An arginine on a loop of the target, flanked by two asparagines, marks the site we are looking at. Nearby strands add aromatic side chains and lysines. The target is a DUF7448 domain-containing protein from Enterococcus, possibly just one domain of it, and our minibinder has 93 residues. Every structure and outcome here is a computed estimate, and nothing has been measured.

Target: MWKDYVSLKELKKDLIFKKIVEWSESELILEDGTKLEVVCSEYDCCAYAGGEFKNVKLDAVITDIKIFDKGKRGYNGDGHTSYAEVVVYHNRNEIAKAKCTANDGNGGYYYSVCALKVKDKLCVVTDA

Starting binder: SMSLFEILEEAMMAAQEANPKGEAVNGAGKEDNPNYEYDPNDPLLKVQLEVFVSVVKEKAPDFPLDEILTDIAKADYLSPADKKFIIDRLRAQ

Modelled complex:
């Protein structure tokens, strides 16, 4: 990885104590206009990364975000895919979840990075 | 020096770490249940509340108690039960 990335703890500082007011598969929009995006922050060739939010609870105040590693899978000749979940919490309530992937492309020769983006900050979710 | 808002952020982040598996009452950390009900009044665990209070005591010793309690009372990220627990513990010193 050749971009600069911040820790999840640093990324959270722009998100916690704010309500989710809109969402799409690629982003959450908070009450102050802040966006939390899932992006392919780096890639090479045919490799790609990303994720999708589902089942977002509007008007919920964010108190925590966690990233859960879900392993890596692949076949000879098809490359490998890394899996992760980003889970957004209000206390003990899950209020949003994004299922995220990154692959290393044809033959496994390339790379990609799935990251969370807030303003100018990037935090790695998973990479391959 | 940290603002009172930043101290409360640190307290909440520390409290969240005291729930080590991210256990939830309504399906968080479980496979997809799109129909579960979000409950904004679901309380934190007692251990999380104790951590929250501990961080506030440690990091805000120079703030007037009334300012701390006002900010806790206004916190929309805390349930009424959590506010009561925290306020009672801060007053008991």
């Amino acid at each position: 990885m050749w971009k600069d990335y911040v820790s999840l703890k640093e990324l959270k500082k722009d998100l916690i104590f704010k309500k989710i007011v809109e969402w799409s598969e690629s982003e959450l929009i908070l009450e102050d206009g802040t966006k939390l995006e899932v992006v392919c922050s780096e890639y090479d060739c045919c490799a790609y990364a990303g994720g999708e939010f589902k089942n977002v609870k509007l008007d919920a105040v964010i108190t925590d975000i966690k990233i859960f590693d879900k392993g890596k899978r692949g076949y000879n000749g098809d490359g490998h895919t890394s899996y992760a979940e980003v889970v957004v919490y209000h206390n003990r309530n899950e209020i949003a979840k994004a299922k995220c992937t990154a692959n290393d492309g044809n033959g496994g020769y390339y790379y990609s990075v799935c990251a969370l983006k807030v303003k100018d900050k990037l935090c790695v979710v998973t990479d391959a | 020096s940290m603002s009172l808002f930043e101290i409360l952020e640190e307290a909440m982040m520390a409290a969240q770490e005291a729930n080590p598996k991210g256990e939830a009452v309504n399906g968080a950390g479980k496979e997809d249940n799109p129909n579960y009900e979000y409950d904004p009044n679901d309380p934190l665990l007692k251990v999380q509340l104790e951590v929250f209070v501990s961080v506030v005591k440690e990091k805000a010793p120079d703030f007037p108690l009334d300012e701390i309690l006002t900010d806790i009372a206004k916190a929309d990220y805390l349930s009424p039960a959590d506010k009561k627990f925290i306020i009672d513990r801060l007053r008991a010193q």

The binder presents its first helix, the long loop after it and a later loop residue, Tyr77. Changes are always in the binder, and the target's residues are flagged as such. Each mutant is built on and compared with the reference, the best design so far.

Would p.Phe5Arg/p.Lys21Asp/p.Asp42Val tighten or loosen the modelled grip on the target?

Prediction: Tighten it greatly. In the first helix, position 5 stops leaning on target Phe17. In the long loop, Val42 trades aspartate's salt bridge with target Arg92 for packing, Asp21 grazes target Phe68, and the Gly22 backbone gains a hydrogen bond to target Tyr89. Perhaps the loop settles better, though no single change can take the credit. All three enter the reference.

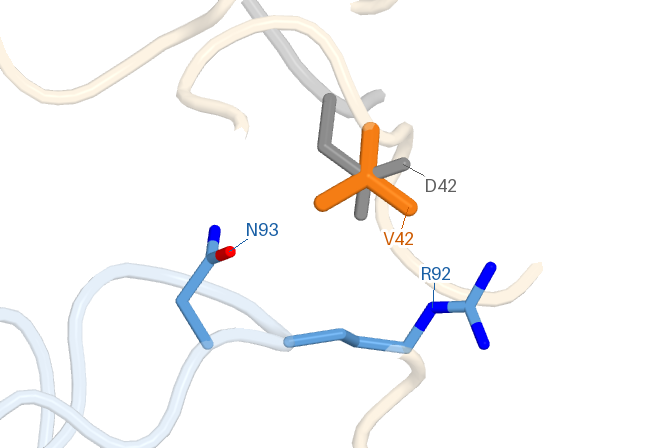
The p.Asp42Val change beside target Arg92 and Asn93, with the old side chain gray, the new one orange and target residues blue. These views use one predicted model apiece and draw its polar contacts as dashes; only those that persist from model to model count as bonds in the text.

Would p.Gly22Glu/p.Val25Tyr hurt the binder's predicted hold?

Prediction: Yes, it would weaken binding. Both loop side chains find partners: Glu22 meets target Phe68, and Tyr25 reaches target Lys66, Tyr89 and Arg92. But the backbone hydrogen bonds from position 22 to target Tyr89 and from position 25 to target Arg92 disappear. They may be worth more than the added bulk.

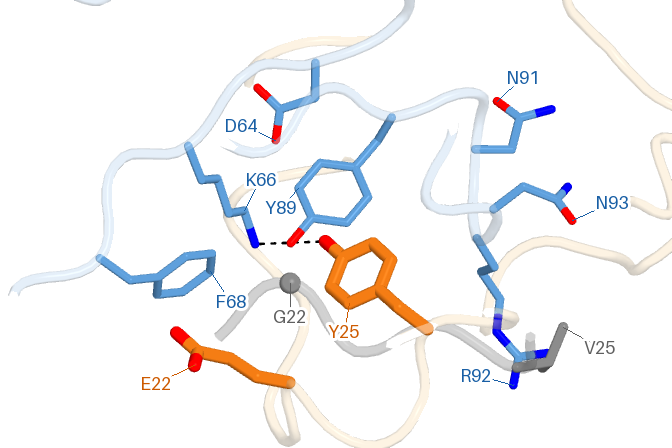
The p.Val25Tyr/p.Gly22Glu changes near target Lys66, Phe68, Tyr89 and Arg92.

True or false: p.Glu23Asp/p.Gln48Ser/p.Tyr77Phe strengthens computed binding.

Prediction: False; binding gets much weaker. The shorter Asp23 loses the loop's salt bridge to target Arg92, and Ser48, in the second helix, no longer brushes that arginine. Phe77 still lies against target Phe17, but lacks tyrosine's hydroxyl and loses the backbone hydrogen bond to target Asn91. Any of these could contribute.

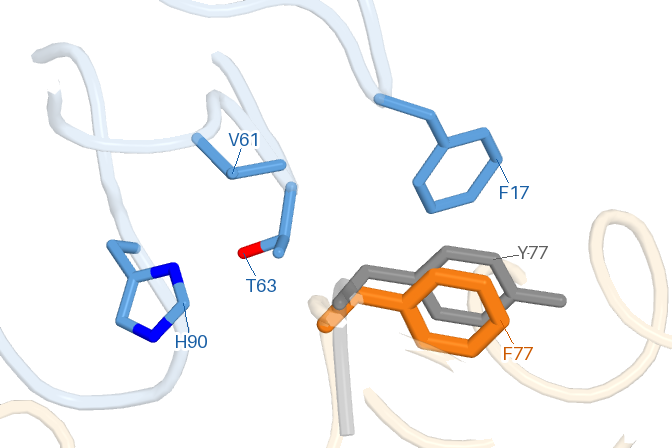
The p.Tyr77Phe change among target Phe17, Val61, Thr63 and His90.

Does p.Leu44Met/p.Lys74Asn impair binding in the model?

Prediction: No, it improves binding. Loop residue 44 rests against target Asn91 as either leucine or methionine, and position 74, in the third helix, has no lasting contact either way. Ala28 gains a backbone pairing with target Glu94, but the changed residues' own contacts do not explain the gain. Both changes join the reference.

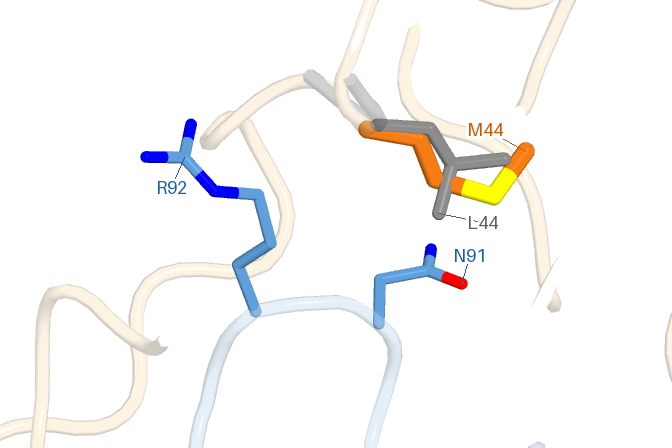
The p.Leu44Met change beside target Asn91 and Arg92.

Can you tell me whether p.Val25Glu/p.Tyr77Phe improves the expected affinity?

Prediction: No, affinity drops sharply. Glu25 keeps its backbone pairing with target Arg92 and adds a salt bridge, while Phe77 retains tyrosine's listed partners. Elsewhere, Gln16 loses its hydrogen bond to target Thr63, and Ala28 its pairing with target Glu94. The changed residues' contacts offer no explanation, but notice that a new salt bridge guarantees nothing.

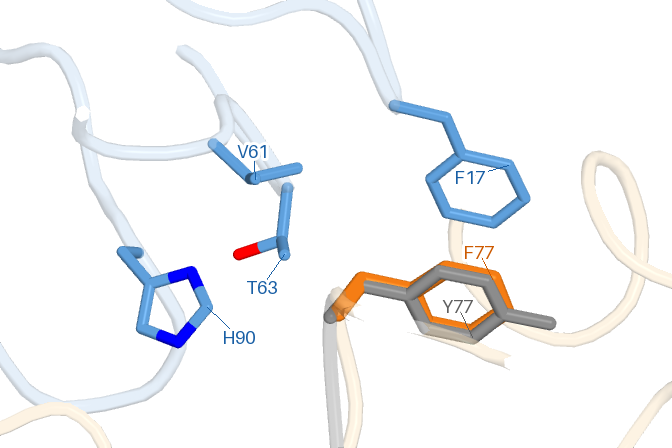
The p.Tyr77Phe change with target Phe17, Val61, Thr63 and His90.

Suppose you could order p.Tyr38His/p.Tyr77Trp: should you expect better or worse binding than the reference?

Prediction: Worse, by a wide margin. Tyr38, in the long loop, nestles among target Lys57, Ala60, His90, Asn93 and Ile95; the smaller histidine keeps only the asparagine. Trp77 stays against target Phe17 but loses the backbone bond to target Asn91. The broad tyrosine ring at 38 probably fills a space that histidine cannot.

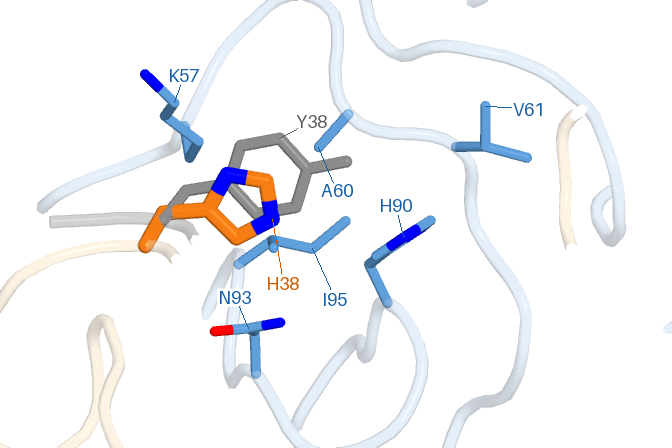
The p.Tyr38His change amid target Lys57, Ala60, His90, Asn93 and Ile95.

Would p.Glu23Ala/p.Leu45Ser/p.Pro64Ser tighten or loosen the computed grip?

Prediction: Loosen it considerably. Ala23 cannot form a salt bridge with target Arg92, and Ser45 gives up most of leucine's loop contact with the same residue. Position 64, in another loop, stays clear of the target. Arginine offers both a charged tip and a hydrocarbon stem, and this mutant plausibly suffers for neglecting both.

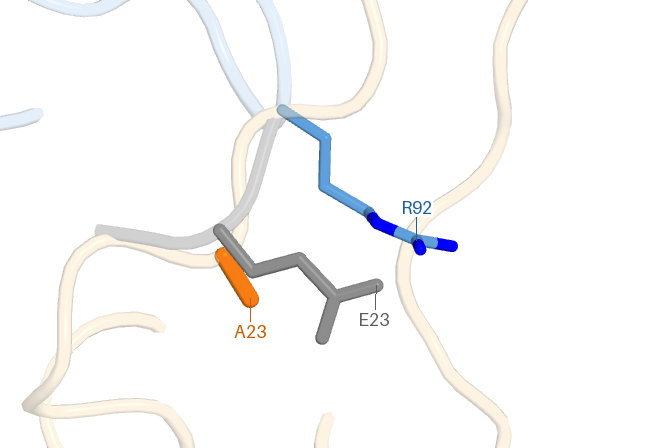
The p.Glu23Ala change beside target Arg92.

Would p.Ala28Ile/p.Tyr38Glu hurt the modelled hold on the target?

Prediction: Yes, it would weaken binding greatly. Ile28 extends the loop's reach to target Asn55, Val56 and Ile95, but loses alanine's backbone-to-backbone bond with target Glu94. Glu38 keeps target Lys57 and Asn93 while abandoning Ala60, His90 and Ile95. A carboxylate seems a poor substitute for a ring in this partly nonpolar spot.

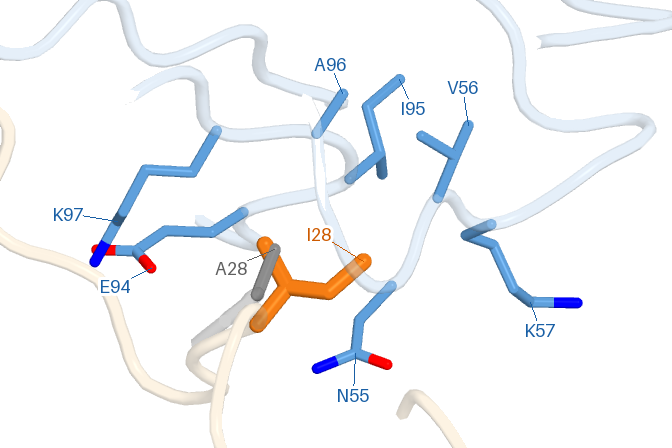
The p.Ala28Ile change near target Asn55, Val56, Glu94, Ile95 and Ala96.

True or false: p.Ala28Arg/p.Tyr38Arg strengthens predicted binding.

Prediction: False; binding gets far weaker. Arg28 only skims target Glu94, despite their opposite charges, and alanine's backbone bonds there are gone. Arg38 hydrogen-bonds to the backbone of target Asp59 and keeps Ala60, but leaves tyrosine's other neighbours. With either charge faring badly at 38, shape looks like the likelier requirement.

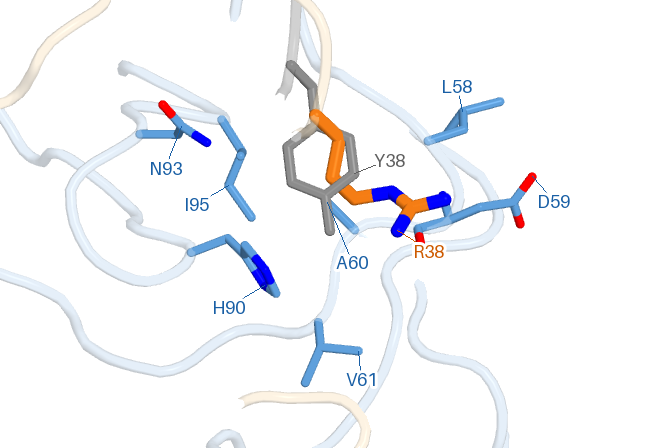
The p.Tyr38Arg change near target Asp59, Ala60, His90 and Ile95.

Does p.Ala24Pro/p.Asp39Asn impair computed binding?

Prediction: Yes, binding is impaired. Ala24 lies against target Arg92 and Asn93, whereas proline hardly reaches the arginine. Further along the loop, Asn39 preserves the backbone bond to target Asn93. Gly22 also loses its bond to target Tyr89, so proline's rigid ring may be distorting this stretch.

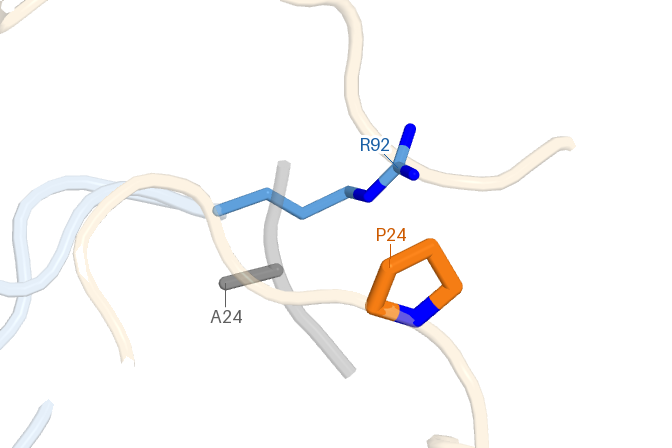
The p.Ala24Pro change beside target Arg92, with the old binder laid onto the new pose.

Who can say whether p.Tyr36Trp/p.Pro43Glu/p.Gln48Lys improves the modelled affinity?

Prediction: No, affinity drops. In the loop, Trp36 stays against target Lys57 but loses tyrosine's hydrogen bond to the backbone of target Glu94, and Glu43 loses proline's backbone bond to target Arg92. Lys48 brings a positive charge close to target Lys66. Lost bonds and repulsion could both play a part.

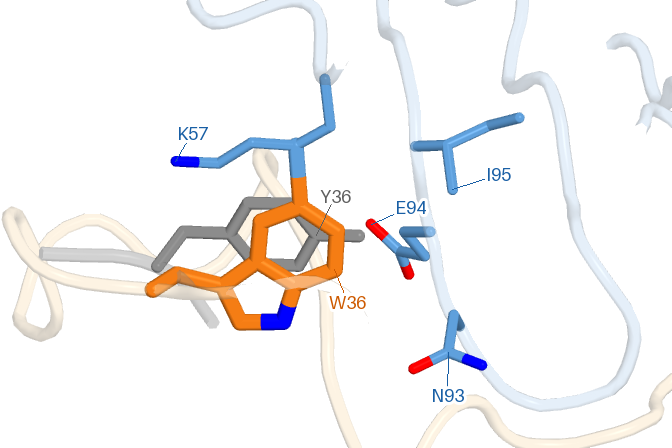
The p.Tyr36Trp change near target Lys57, Asn93, Glu94 and Ile95.

If you ordered p.Gly22Ile/p.Pro43Gln/p.Tyr77Ile, would you expect better or worse binding than the reference?

Prediction: Worse; binding drops steeply. Ile22 touches target Arg92 but forfeits glycine's backbone bond to target Tyr89. Gln43 keeps its backbone bond to the arginine. Ile77 still meets target Phe17, without the bond to target Asn91, which suggests that a greasy contact alone is insufficient there.

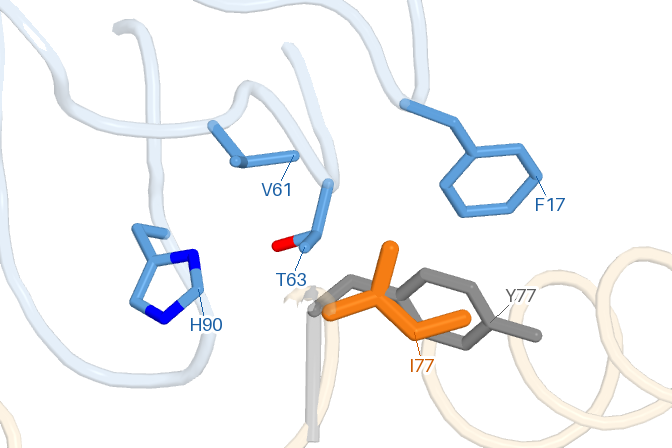
The p.Tyr77Ile change among target Phe17, Val61, Thr63 and His90.

Would p.Pro40Gly/p.Tyr77His tighten or loosen the predicted grip?

Prediction: Loosen it a great deal. Loop position 40 just grazes target His90 before and after, though glycine may make the chain floppier. His77 keeps target Phe17 and loses the backbone bond to target Asn91. Tyrosine's particular size and hydroxyl may both matter, although it is never changed alone in these mutants.

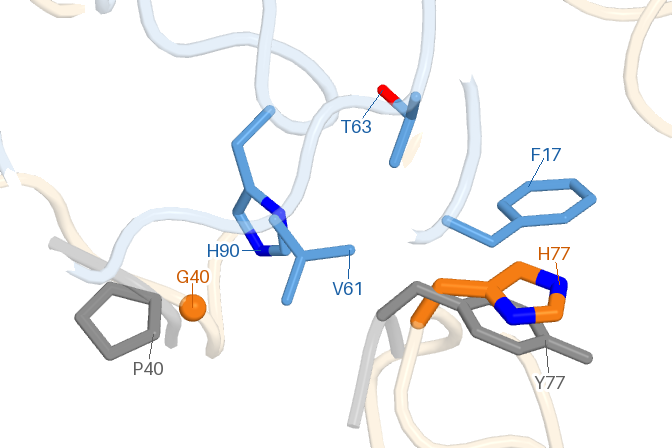
The p.Tyr77His/p.Pro40Gly changes with target Phe17, Val61, Thr63 and His90.

Would p.Ala28Glu/p.Met44Leu hurt the computed hold?

Prediction: Yes, it would weaken binding. Leu44 rests against target Asn91 just as methionine does. Glu28, however, comes away from the target, giving up alanine's contacts with target Glu94 and Ala96. Two glutamates may repel, but isoleucine and arginine also lose the backbone pairing, so small size may be what suits position 28.

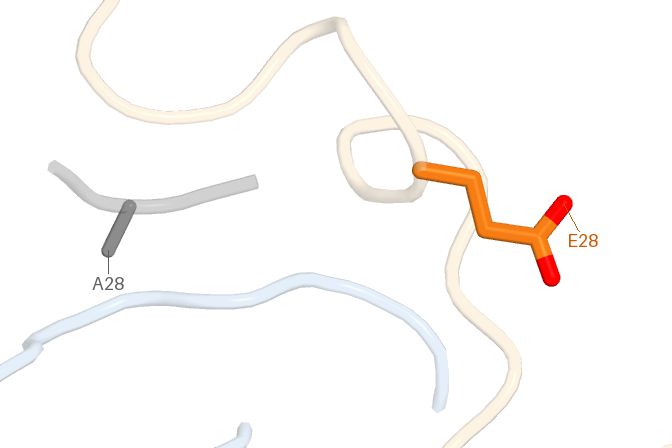
The p.Ala28Glu change, with the old binder laid onto the new pose and no target residue close enough to draw.

True or false: p.Arg5Val/p.Gly22Phe strengthens modelled binding.

Prediction: False; binding gets weaker. Arg5 lies against target Phe17 in the current reference, and the shorter valine scarcely reaches it. Phe22 meets target Lys66 but loses the backbone bond to target Tyr89, as glutamate and isoleucine do. Glycine probably permits a backbone shape that those residues resist.

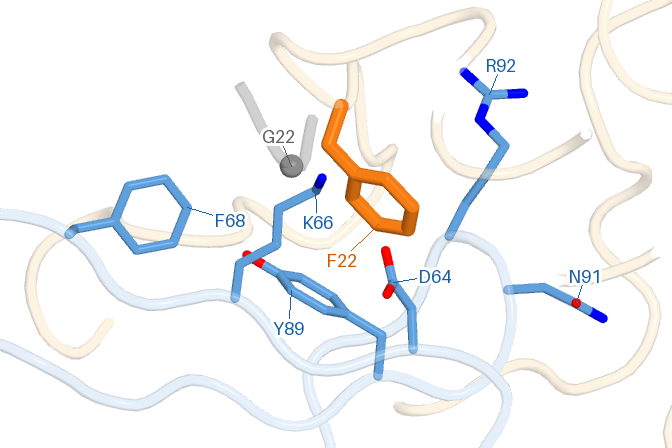
The p.Gly22Phe change near target Lys66, Phe68, Tyr89 and Arg92.

Does p.Val25Leu/p.Tyr77Phe impair the expected binding?

Prediction: Yes, binding is severely impaired. Leu25 loses valine's backbone pairing with target Arg92, and Phe77 keeps target Phe17 but loses its bond to target Asn91. Phenylalanine at 77 accompanies a large predicted loss whether or not that bond survives, casting suspicion on the missing hydroxyl.

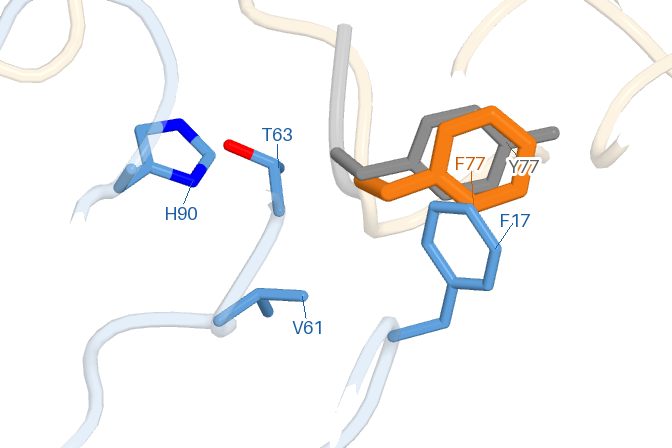
The p.Tyr77Phe change facing target Phe17, Val61, Thr63 and His90.

Would someone tell me whether p.Tyr36Gln/p.Met44Phe improves the computed affinity?

Prediction: No, affinity falls a long way. Gln36 loses tyrosine's hold on target Lys57 and Glu94 altogether. Phe44 adds contact with target Thr63 and a backbone bond to target Asn91, while Tyr77 loses its own bond to that asparagine. Position 36 may need a ring to lie along the lysine, or the bulk at 44 may disturb its neighbours.

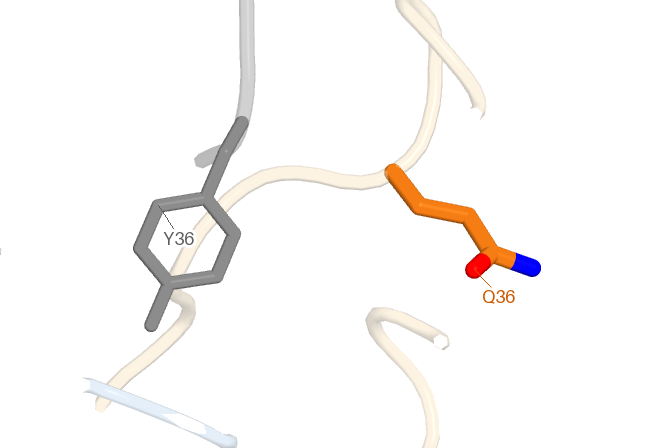
The p.Tyr36Gln change, with the old binder laid onto the new pose and no target residue near enough to draw.

Imagine ordering p.Val25Phe/p.Gly27Pro/p.Asp76Ala: is it expected to bind better or worse than the reference?

Prediction: Worse, and greatly so. Phe25 keeps the backbone pairing with target Arg92, and Pro27, like glycine, only brushes target Glu94. Loop residue 76 loses faint contacts with target Lys19, Val61 and His90. Meanwhile Ala24 leaves target Arg92 and Asn93, and Asn26 loses its pairing with target Glu94, hinting that bulk or stiffness displaces the loop.

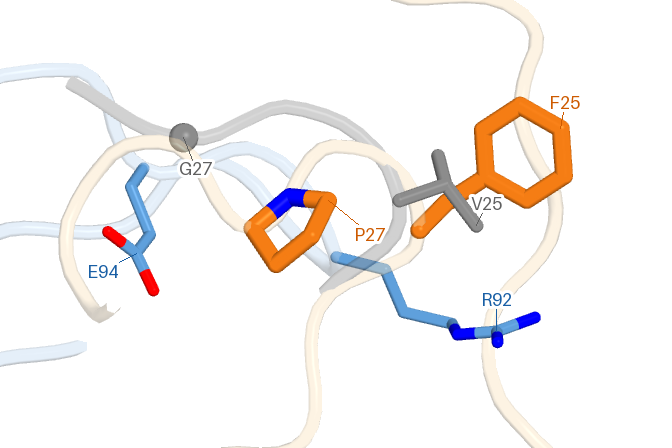
The p.Val25Phe/p.Gly27Pro changes beside target Arg92 and Glu94.

Would p.Gln16Met/p.Met44Leu tighten or loosen the modelled grip?

Prediction: Tighten it. In the first helix, Met16 gives up glutamine's hydrogen bond to target Thr63, keeps its contact with target Asp64 and its backbone bond to target Lys66, and now reaches target Asn91. Leu44 stays against that asparagine. Flexible nonpolar packing at 16 may outweigh the lost bond, though neither change is isolated. Both enter the reference.

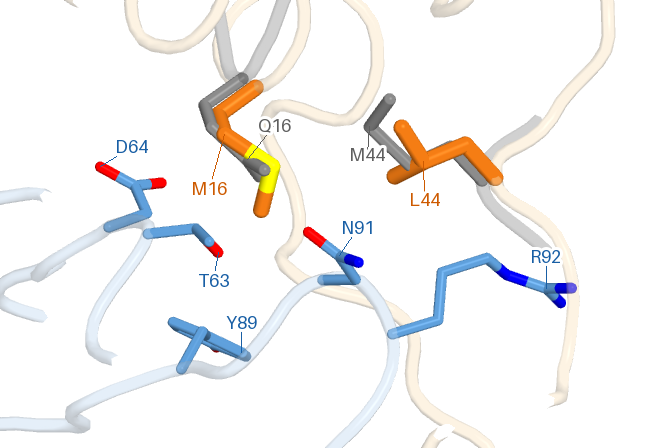
The p.Gln16Met/p.Met44Leu changes near target Thr63, Asp64, Asn91 and Arg92.

This mutant is the best overall, predicted to bind far better than the start, with a confidently modelled interface. It carries p.Phe5Arg/p.Gln16Met/p.Lys21Asp/p.Asp42Val/p.Lys74Asn, with position 44 back to leucine.

Final binder: SMSLREILEEAMMAAMEANPDGEAVNGAGKEDNPNYEYDPNVPLLKVQLEVFVSVVKEKAPDFPLDEILTDIANADYLSPADKKFIIDRLRAQ

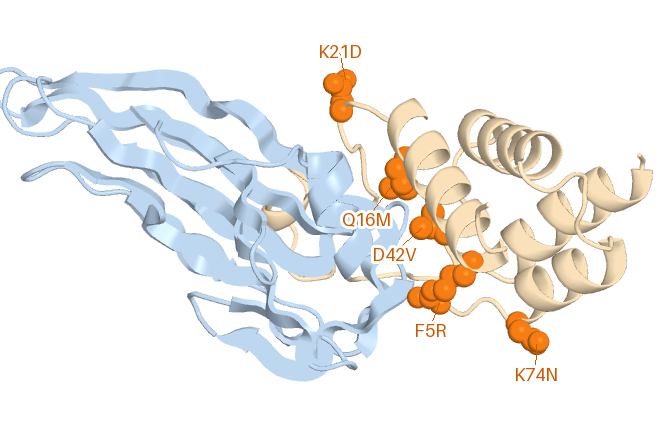
The whole final complex, with the target pale blue, the binder pale orange and side chains that differ from the start as orange spheres.

So what does this target want? Bearing in mind that the changes come in groups, the predictions favor a binder loop that follows target residues 89 to 94 closely, making backbone hydrogen bonds through positions 22, 25, 39 and 43. That goes with Gly22, Ala24, Val25 and a small residue at 28. Around target Arg92, they favor Glu23 for charge and Leu45 for packing, with valine at 42 part of the largest gain.

They also favor tyrosines: Tyr38 among target Lys57, Ala60, His90, Asn93 and Ile95, Tyr77 against target Phe17, and probably Tyr36 near target Lys57. The first helix covers target Phe17 with Arg5, Glu9 and Met12, while Met16 and a leucine or methionine at 44 lie against target Asn91.

The predictions argue against replacing those tyrosines, even with other aromatics, against adding bulk or proline between positions 22 and 28, and against placing a positive charge near target Lys66. An extra contact seems a poor bargain when it disturbs the fit of the loop.